# Mutating a nanobody against a beta/gamma crystallin domain

The target was a beta/gamma crystallin "Greek key" domain-containing protein from Micromonosporaceae, and the binder was a 120-residue nanobody.

Target sequence: MRTILAKTTLILAGTAALIGLGATGASAAPTAQAAVADSPLTLGEHQSLSGSTWDYRSTNRAINPEDEASSAYNHSSVAWVLYQHDNFEGRRYCLKPGQRISNLHDSRWDFGDKISSVQRLGVTSCNGYPTF

Starting nanobody: DVQLVESGGGLVQAGGSLGLSCAASGTISNIYRMGWYRQAPGKQREMVATSFSGLIPIYADSAKGRFTISRDNAKNTVYLQMNSLKPEDTAVYYCNYAIRTTSNRSDAYWGQGTQVTVSS

Predicted complex (target, then binder):
């Protein structure tokens, strides 16, 4: 009854897998994959990421191009703050892990074509920054 | 030149299912994103589902639970399985690929679109 569930799922997979893999695991370590798994913040030229896009994986005080983004998606596991001006100045909004904004021009934010710097917070919480 | 060709569109009754596919001409590498967008008469083009290399796919709220995006990287082909179709799903469906041009930039390419019509 417990069932199995998929426990399986195991989820654990991670665990089960680790078991005997020493061979490659020793040299390529699962940790390396986890480190590479931190995904980017993506800013898109058009709504819903439909045009050209740019990925950011670290804080950037002067993105290039600036003032082009009409959409954003935070693929990463941490929060990012998007700022109106270079060097983290001006209006700002925090984008939570996994959150996407299909249209930054929405009147709720009016932030399309305004983003000039981006800050990776390194934690999942927006830490009191304004959110979308 | 990169050319994308959608197929699988057509007329289907409400509640039915339809599978779309989109293939790129020739051999193309570095495809980062493969997505499906749609445009209904009188509406703006909207994202339906997007697959990123190595990441969990994204779905529009209207598609969650009914549509499934998948990709075959060896064939540079993306698929959209659409189940439980509604008349509101009637639209021209476009595929959109993003091909990585630098370490952080990708550029988009569009197909010509395929019509999906869901009759009530």
């Amino acid at each position: 009854m417990r069932t199995i569930l998929a426990k399986t799922t195991l989820i654990l997979a991670g665990t089960a897998a680790l078991i005997g893999l020493g061979a490659t695991g020793a040299s390529a370590a699962p940790t390396a994959q986890a480190a590479v798994a931190d995904s980017p913040l993506t800013l898109g030229e058009h709504q819903s990421l439909s045009g050209s896009t740019w990925d950011y994986r670290s804080t950037n005080r002067a993105i290039n191009p600036e003032d082009e983004a009409s959409s954003a998606y935070n693929h990463s596991s941490v929060a990012w703050v998007l700022y109106q001006h270079d060097n983290f100045e001006g209006r700002r909004y925090c984008l939570k892990p996994g959150q996407r904004i299909s249209n930054l021009h929405d009147s709720r934010w009016d932030f399309g074509d305004k983003i000039s710097s981006v800050q990776r917070l390194g934690v999942t919480s927006c830490n009191g920054y304004p959110t979308f | 030149d990169v050319q994308l060709v959608e197929s699988g569109g057509g007329l289907v009754q409400a509640g039915g299912s339809l599978g779309l596919s989109c293939a790129a001409s020739g051999t193309i590498s570095n495809i980062y994103r493969m997505g499906w967008y749609r445009q209904a008469p009188g509406k703006q083009r909207e994202m339906v589902a997007t697959s990123f290399s190595g990441l969990i796919p994204i779905y529009a709220d209207s598609a969650k639970g009914r549509f499934t995006i998948s990709r075959d990287n060896a064939k540079n082909t993306v698929y959209l399985q659409m189940n439980s179709l509604k008349p509101e799903d009637t639209a021209v469906y476009y595929c959109n690929y993003a091909i990585r041009t630098t370490s952080n930039r990708s550029d988009a390419y569009w197909g010509q679109g395929t019509q999906v019509t869901v009759s009530s």

The site centered on target residues S48 to Y56, where a loop runs into a strand, with Y73, H75 and R100 on one flank. Numbering is sequential along each chain and follows no antibody scheme. All structures and outcomes here were computed, and none was tested experimentally. Each variant was compared with the parent sequence, meaning the best design up to that point.

## I56S

I56S was predicted to be a neutral change. Neither isoleucine nor serine at this CDR2 position made steady contact with the target, and the parent sequence was retained.

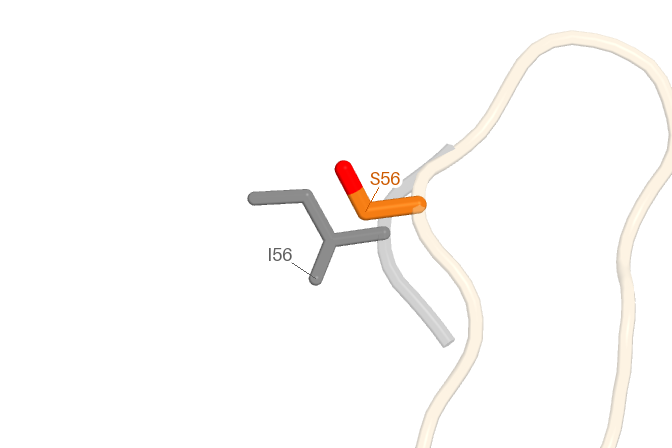
Close-up of I56S, with the old side chain gray and the new one orange; target residues, blue in these views, are too distant to appear here. Throughout, dashed lines are the polar contacts of just the one model drawn; only those that persist from model to model count as bonds in the text.

## D107H

Under D107H, predicted affinity fell sharply. The CDR3 aspartate had hydrogen-bonded to target S52, and with histidine the complex could not be modelled confidently. A carboxylate is a good acceptor for a serine hydroxyl, and the bulkier ring probably could not replace it.

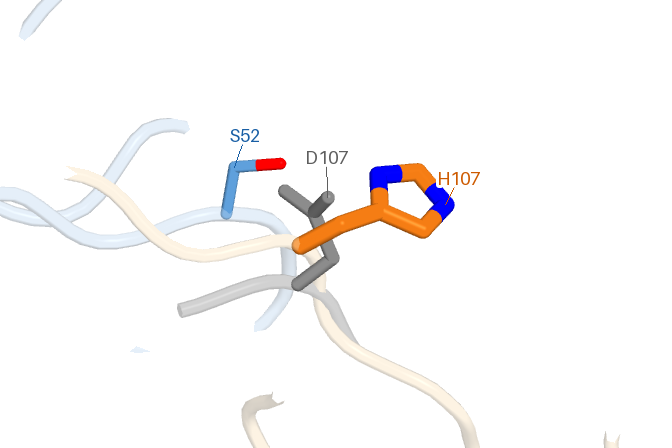
D107H beside target S52.

## R33N

R33N loosened the binder's modelled grip. In CDR1, R33 had lain against target L49 and hydrogen-bonded to T53 and the backbone of L49 and G51. The variant had no reliable placement, presumably because asparagine lacks the reach and the multiple donors of arginine.

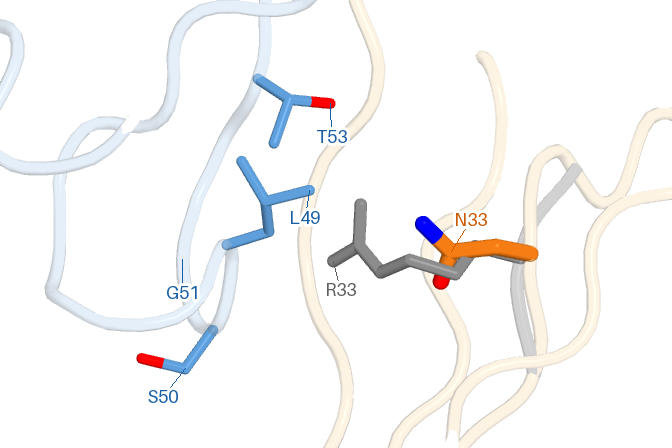
R33N, overlaid on the parent pose, with target L49, S50, G51 and T53.

## S106E

S106E gave what was predicted to be a far poorer binder. In CDR3, S106 had paired backbone to backbone with target T53, whereas the glutamate variant found no convincing pose. Such pairing draws the chains close and may leave little room for a long, charged side chain.

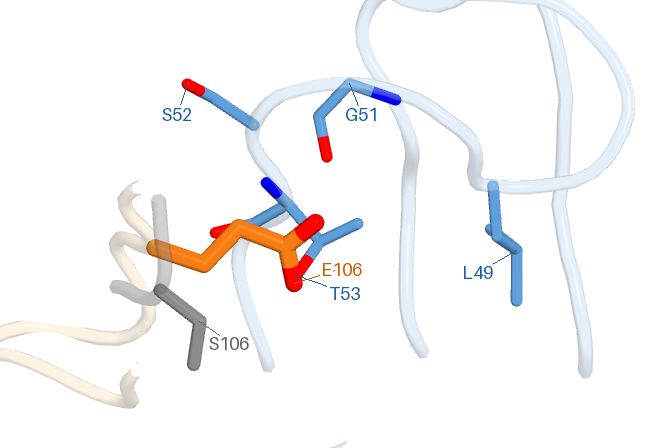
S106E, overlaid on the parent pose, with target L49, G51, S52 and T53.

## Y32R

In silico, the affinity of the Y32R variant improved greatly. The CDR1 tyrosine had only grazed target P40, T42, D55 and H75, but arginine formed a salt bridge with D55. That charge pairing apparently outweighed the loss of two contacts, from binder R33 to target G51 and from binder F52 to target Y73. This variant became the parent sequence.

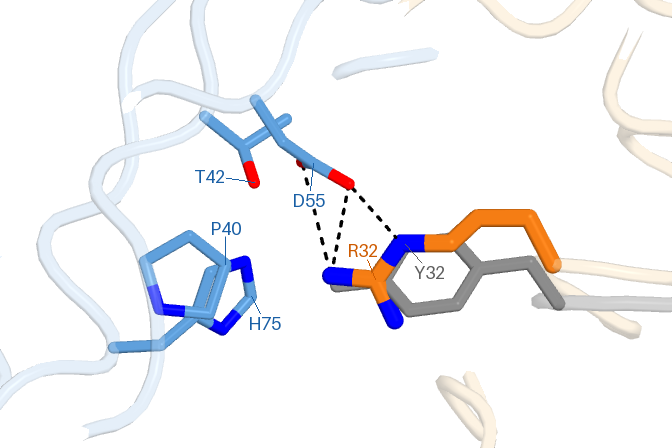
Y32R among target P40, T42, D55 and H75.

## F52T and S106L

Swapping in F52T and S106L left a much weaker predicted binder, with no dependable pose. The CDR2 phenylalanine had rested on target L49 and H75, a surface threonine could hardly cover, and leucine added bulk at the backbone pairing with target T53. Either could have been responsible.

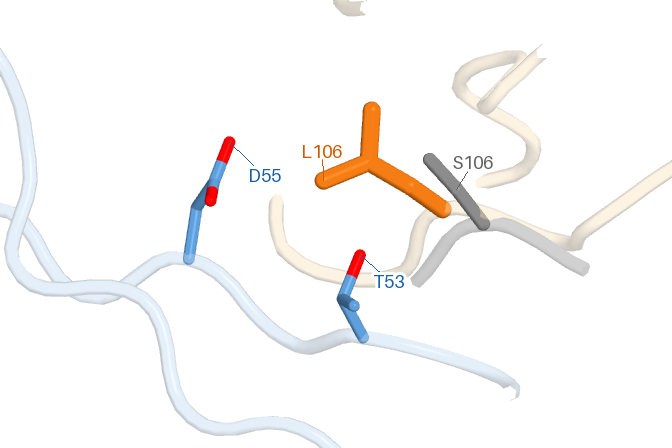
S106L near target T53 and D55.

## R105Q and D107T

R105Q with D107T was predicted to be a much worse binder. In CDR3, glutamine still lay against target W54, as arginine had, but threonine only brushed target S52, losing the aspartate's hydrogen bond. New contacts from binder R33 to target S50 did not compensate. The result agreed with D107H, although removing the charge beside the target's tryptophan may also have mattered.

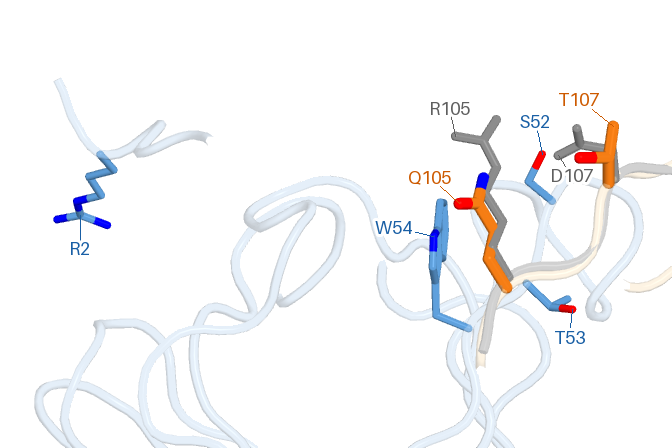
R105Q and D107T with target R2, S52, T53 and W54.

## R33N and F52D

With R33N and F52D, computed affinity dropped steeply, and no trustworthy complex emerged. Binder R33 had bonded to the backbone of target L49, while binder F52 had covered L49 and H75. R33N had already been unfavorable alone, and a carboxylate seemed a poor partner for the target's leucine.

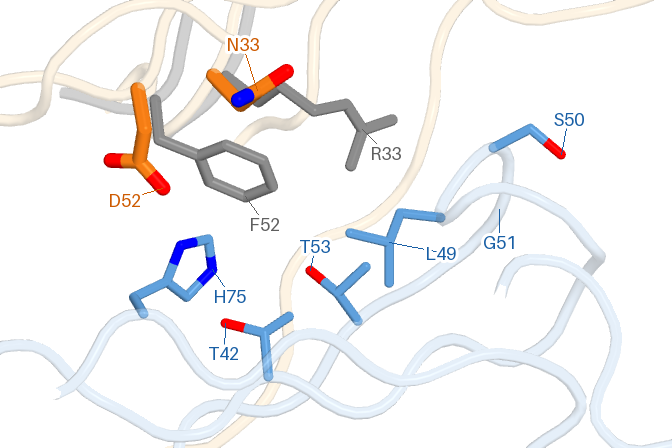
F52D and R33N, overlaid on the parent pose, with target T42, L49, S50, G51, T53 and H75.

## Y59S and N104W

Y59S and N104W left the modelled grip about as it was, though the pose shifted. Binder position 59, in CDR2, stayed marginal to target R100. In CDR3, tryptophan kept the backbone pairing with target D55 and traded asparagine's other D55 contacts for packing on target W54, perhaps an even exchange. Neither mutation was kept.

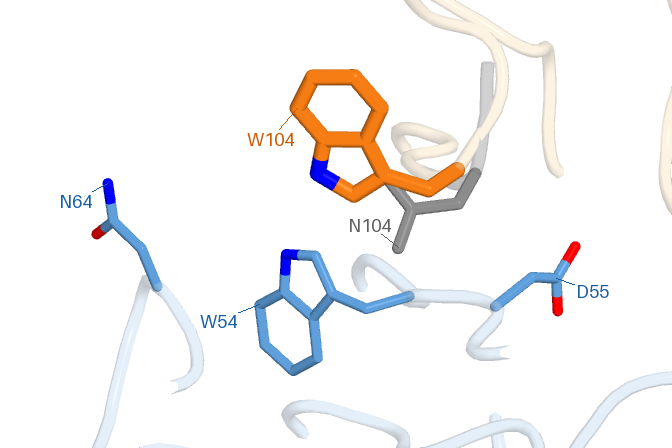
N104W with target W54, D55 and N64, the old binder overlaid on the new pose.

## L55T and N96W

L55T with N96W yielded a far poorer predicted binder, whose placement was uncertain. In CDR2, L55 had leaned on target H75, and at the base of CDR3, N96 had hydrogen-bonded to the backbone of target S50. Tryptophan could plausibly have crowded that loop, but neither mutation was tried alone.

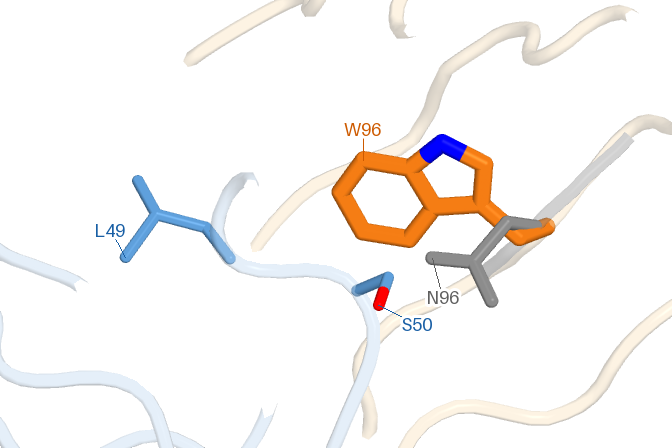
N96W, overlaid on the parent pose, beside target L49 and S50.

## I56S and Y59W

The computed affinity of the I56S and Y59W variant rose above that of the parent sequence. Binder position 56 still had no steady contact, while W59 restored a backbone hydrogen bond to target R100 that Y59 had made in the starting design. The earlier neutrality of I56S pointed toward the tryptophan, perhaps acting through loop positioning, though that test used a different parent. Both mutations were carried forward.

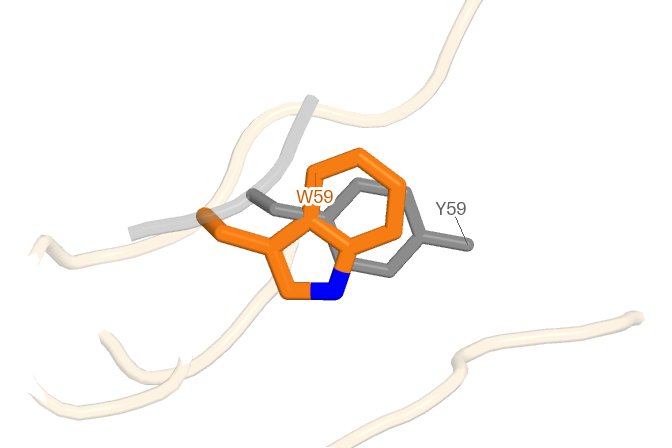
Y59W, with no target residue near enough to be drawn.

## S106T

Introducing S106T made the binder much weaker in the prediction. Threonine kept the backbone pairing with target T53 and added hydrogen bonds to T53 and S52, while binder R100 gained a salt bridge to target D55. These contacts did not explain the decline. The branched side chain may have strained a closely fitted CDR3.

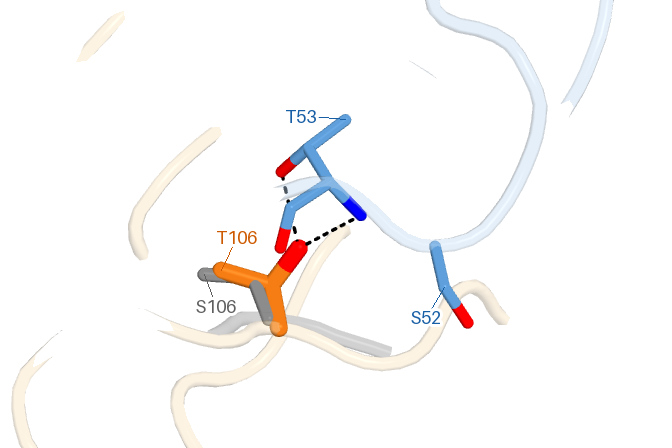
S106T beside target S52 and T53.

## R105K and A108I

R105K with A108I was predicted to bind far worse and gave no credible pose. Binder R105 had lain on target W54, and A108, also in CDR3, on target G51. An alanine against a glycine suggests a close fit that isoleucine could disrupt, but lysine's lack of a flat guanidinium group might equally have contributed.

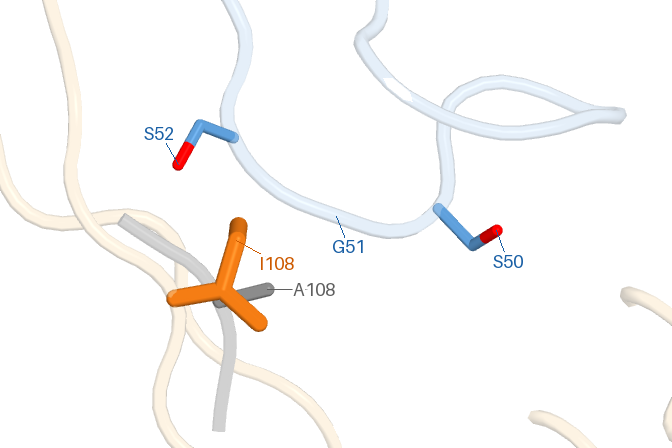
A108I beside target S50, G51 and S52.

## F52N and S106K

Under F52N and S106K, predicted affinity fell a long way, and the binder could not be placed reliably. The pair removed the aromatic ring from target L49 and H75 and put a long side chain at the pairing with target T53. As with F52T and S106L, the effects could not be separated.

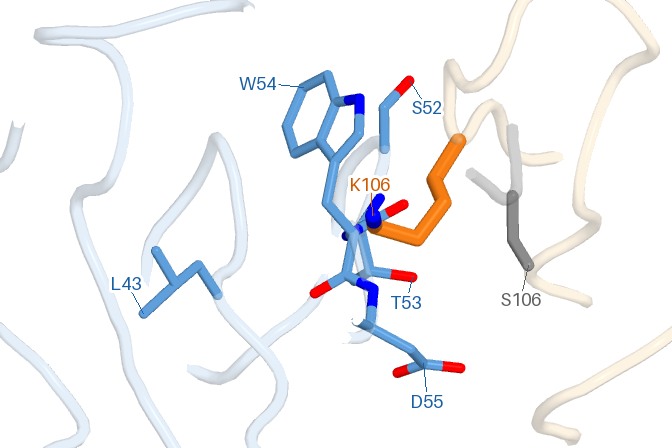
S106K, overlaid on the parent pose, with target L43, S52, T53, W54 and D55.

## I58S

I58S weakened the modelled hold on the target. The CDR2 isoleucine had packed against target Y73 and R100, whereas serine offered a hydrogen bond to Y73. Nonpolar coverage seemed to be worth more here than a polar contact that water could also supply.

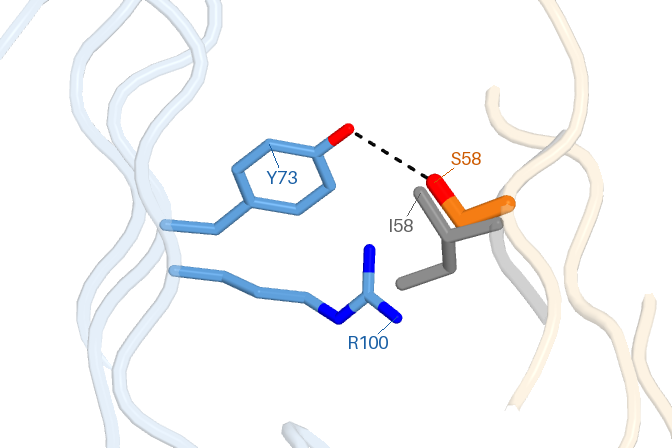
I58S with target Y73 and R100.

## L55G and A98G

L55G with A98G produced a better predicted binder. Binder position 55 gave up its packing on target H75, and position 98, in CDR3, had no steady contact before or after. Elsewhere, binder R33 regained hydrogen bonds to target G51 and T53, and binder F52 returned to target Y73. The glycines may have let the loops settle more closely, and both entered the parent sequence.

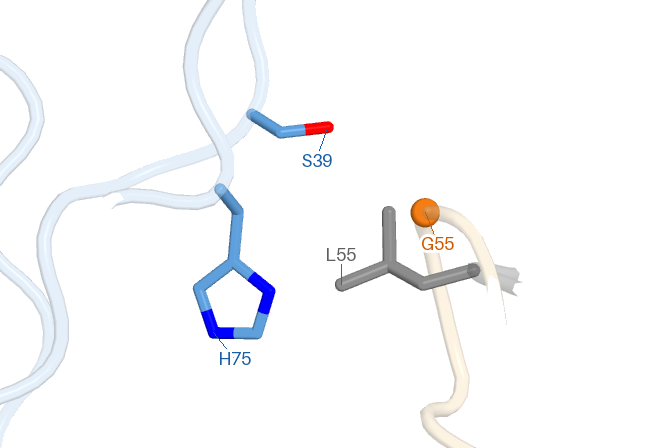
L55G near target S39 and H75.

## P57T and T101V

In silico, the P57T and T101V variant gained affinity. In CDR2, threonine just reached target Y73, which proline had not, while CDR3 position 101 remained without steady contact. Binder S56 now packed on target Y73 and H75 and hydrogen-bonded to H75. Removing proline may have freed the neighboring backbone, although T101V could not be discounted. Both mutations were kept.

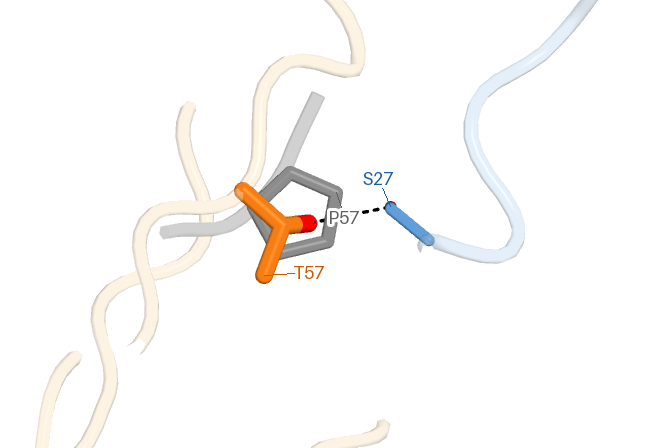
P57T with target S27, the old binder overlaid on the new pose.

## R32Y and R33Y

Swapping in R32Y and R33Y left a far weaker predicted binder with no well-defined pose. Binder R32 had engaged target D55 and H75, and binder R33 had bonded to target L49, G51 and T53. Tyrosines could supply neither the charge nor the same array of donors, so the parent sequence stood.

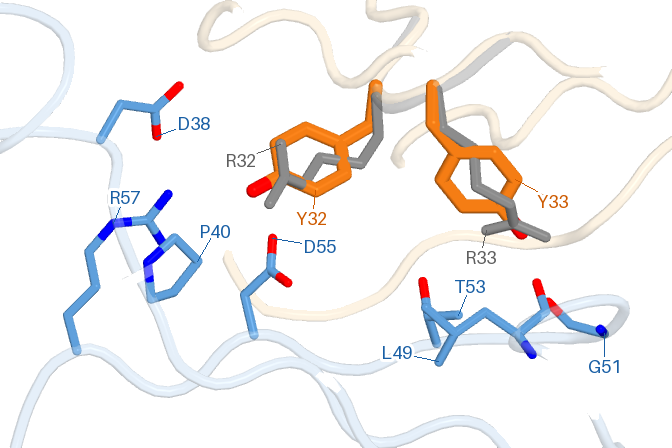
R32Y and R33Y, overlaid on the parent pose, with target D38, P40, L49, G51, T53, D55 and R57.

## What the predictions favored

The best design carried Y32R, L55G, I56S, P57T, Y59W, A98G and T101V. Its interface was confidently modelled, and it was predicted to bind far better than the starting nanobody.

Final sequence: DVQLVESGGGLVQAGGSLGLSCAASGTISNIRRMGWYRQAPGKQREMVATSFSGGSTIWADSAKGRFTISRDNAKNTVYLQMNSLKPEDTAVYYCNYGIRVTSNRSDAYWGQGTQVTVSS

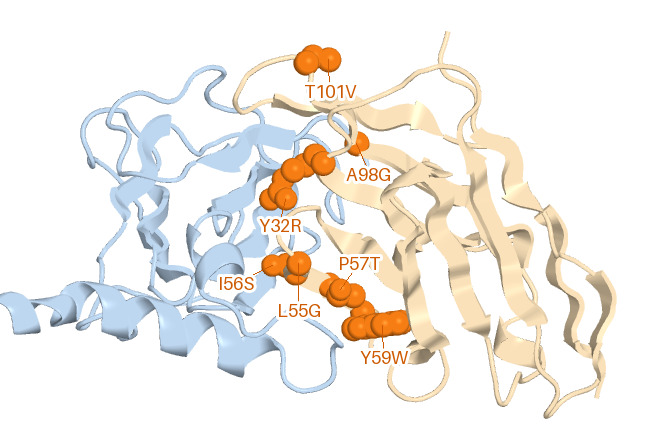
The final complex, with the target pale blue, the binder pale orange and the mutated side chains as orange spheres.

The predictions favored two arginines in CDR1: R32 to pair with target D55, and R33 to donate hydrogen bonds to target L49, G51 and T53. In CDR2, they favored nonpolar packing by I58 on target Y73 and R100, with S56 reaching target H75 and the W59 backbone bonding to target R100. An aromatic F52 over target L49, Y73 and H75 also seemed preferred, although it was only ever changed alongside another residue.

In CDR3, they favored backbone pairing of binder positions 104 and 106 with target D55 and T53, serine at 106, and aspartate at 107 facing target S52. Binder R105 on target W54, A108 on target G51 and N96 at target S50 were lost only in unfavorable double mutants, so the case for each was less certain. Framework Y37 and W110 packed on target S50 but were never varied.

The changes to avoid were enlarging binder S106, even to threonine, replacing D107 or either CDR1 arginine, and exchanging the packing of I58 for a small polar group. Extra hydrogen bonds alone did not ensure a better prediction.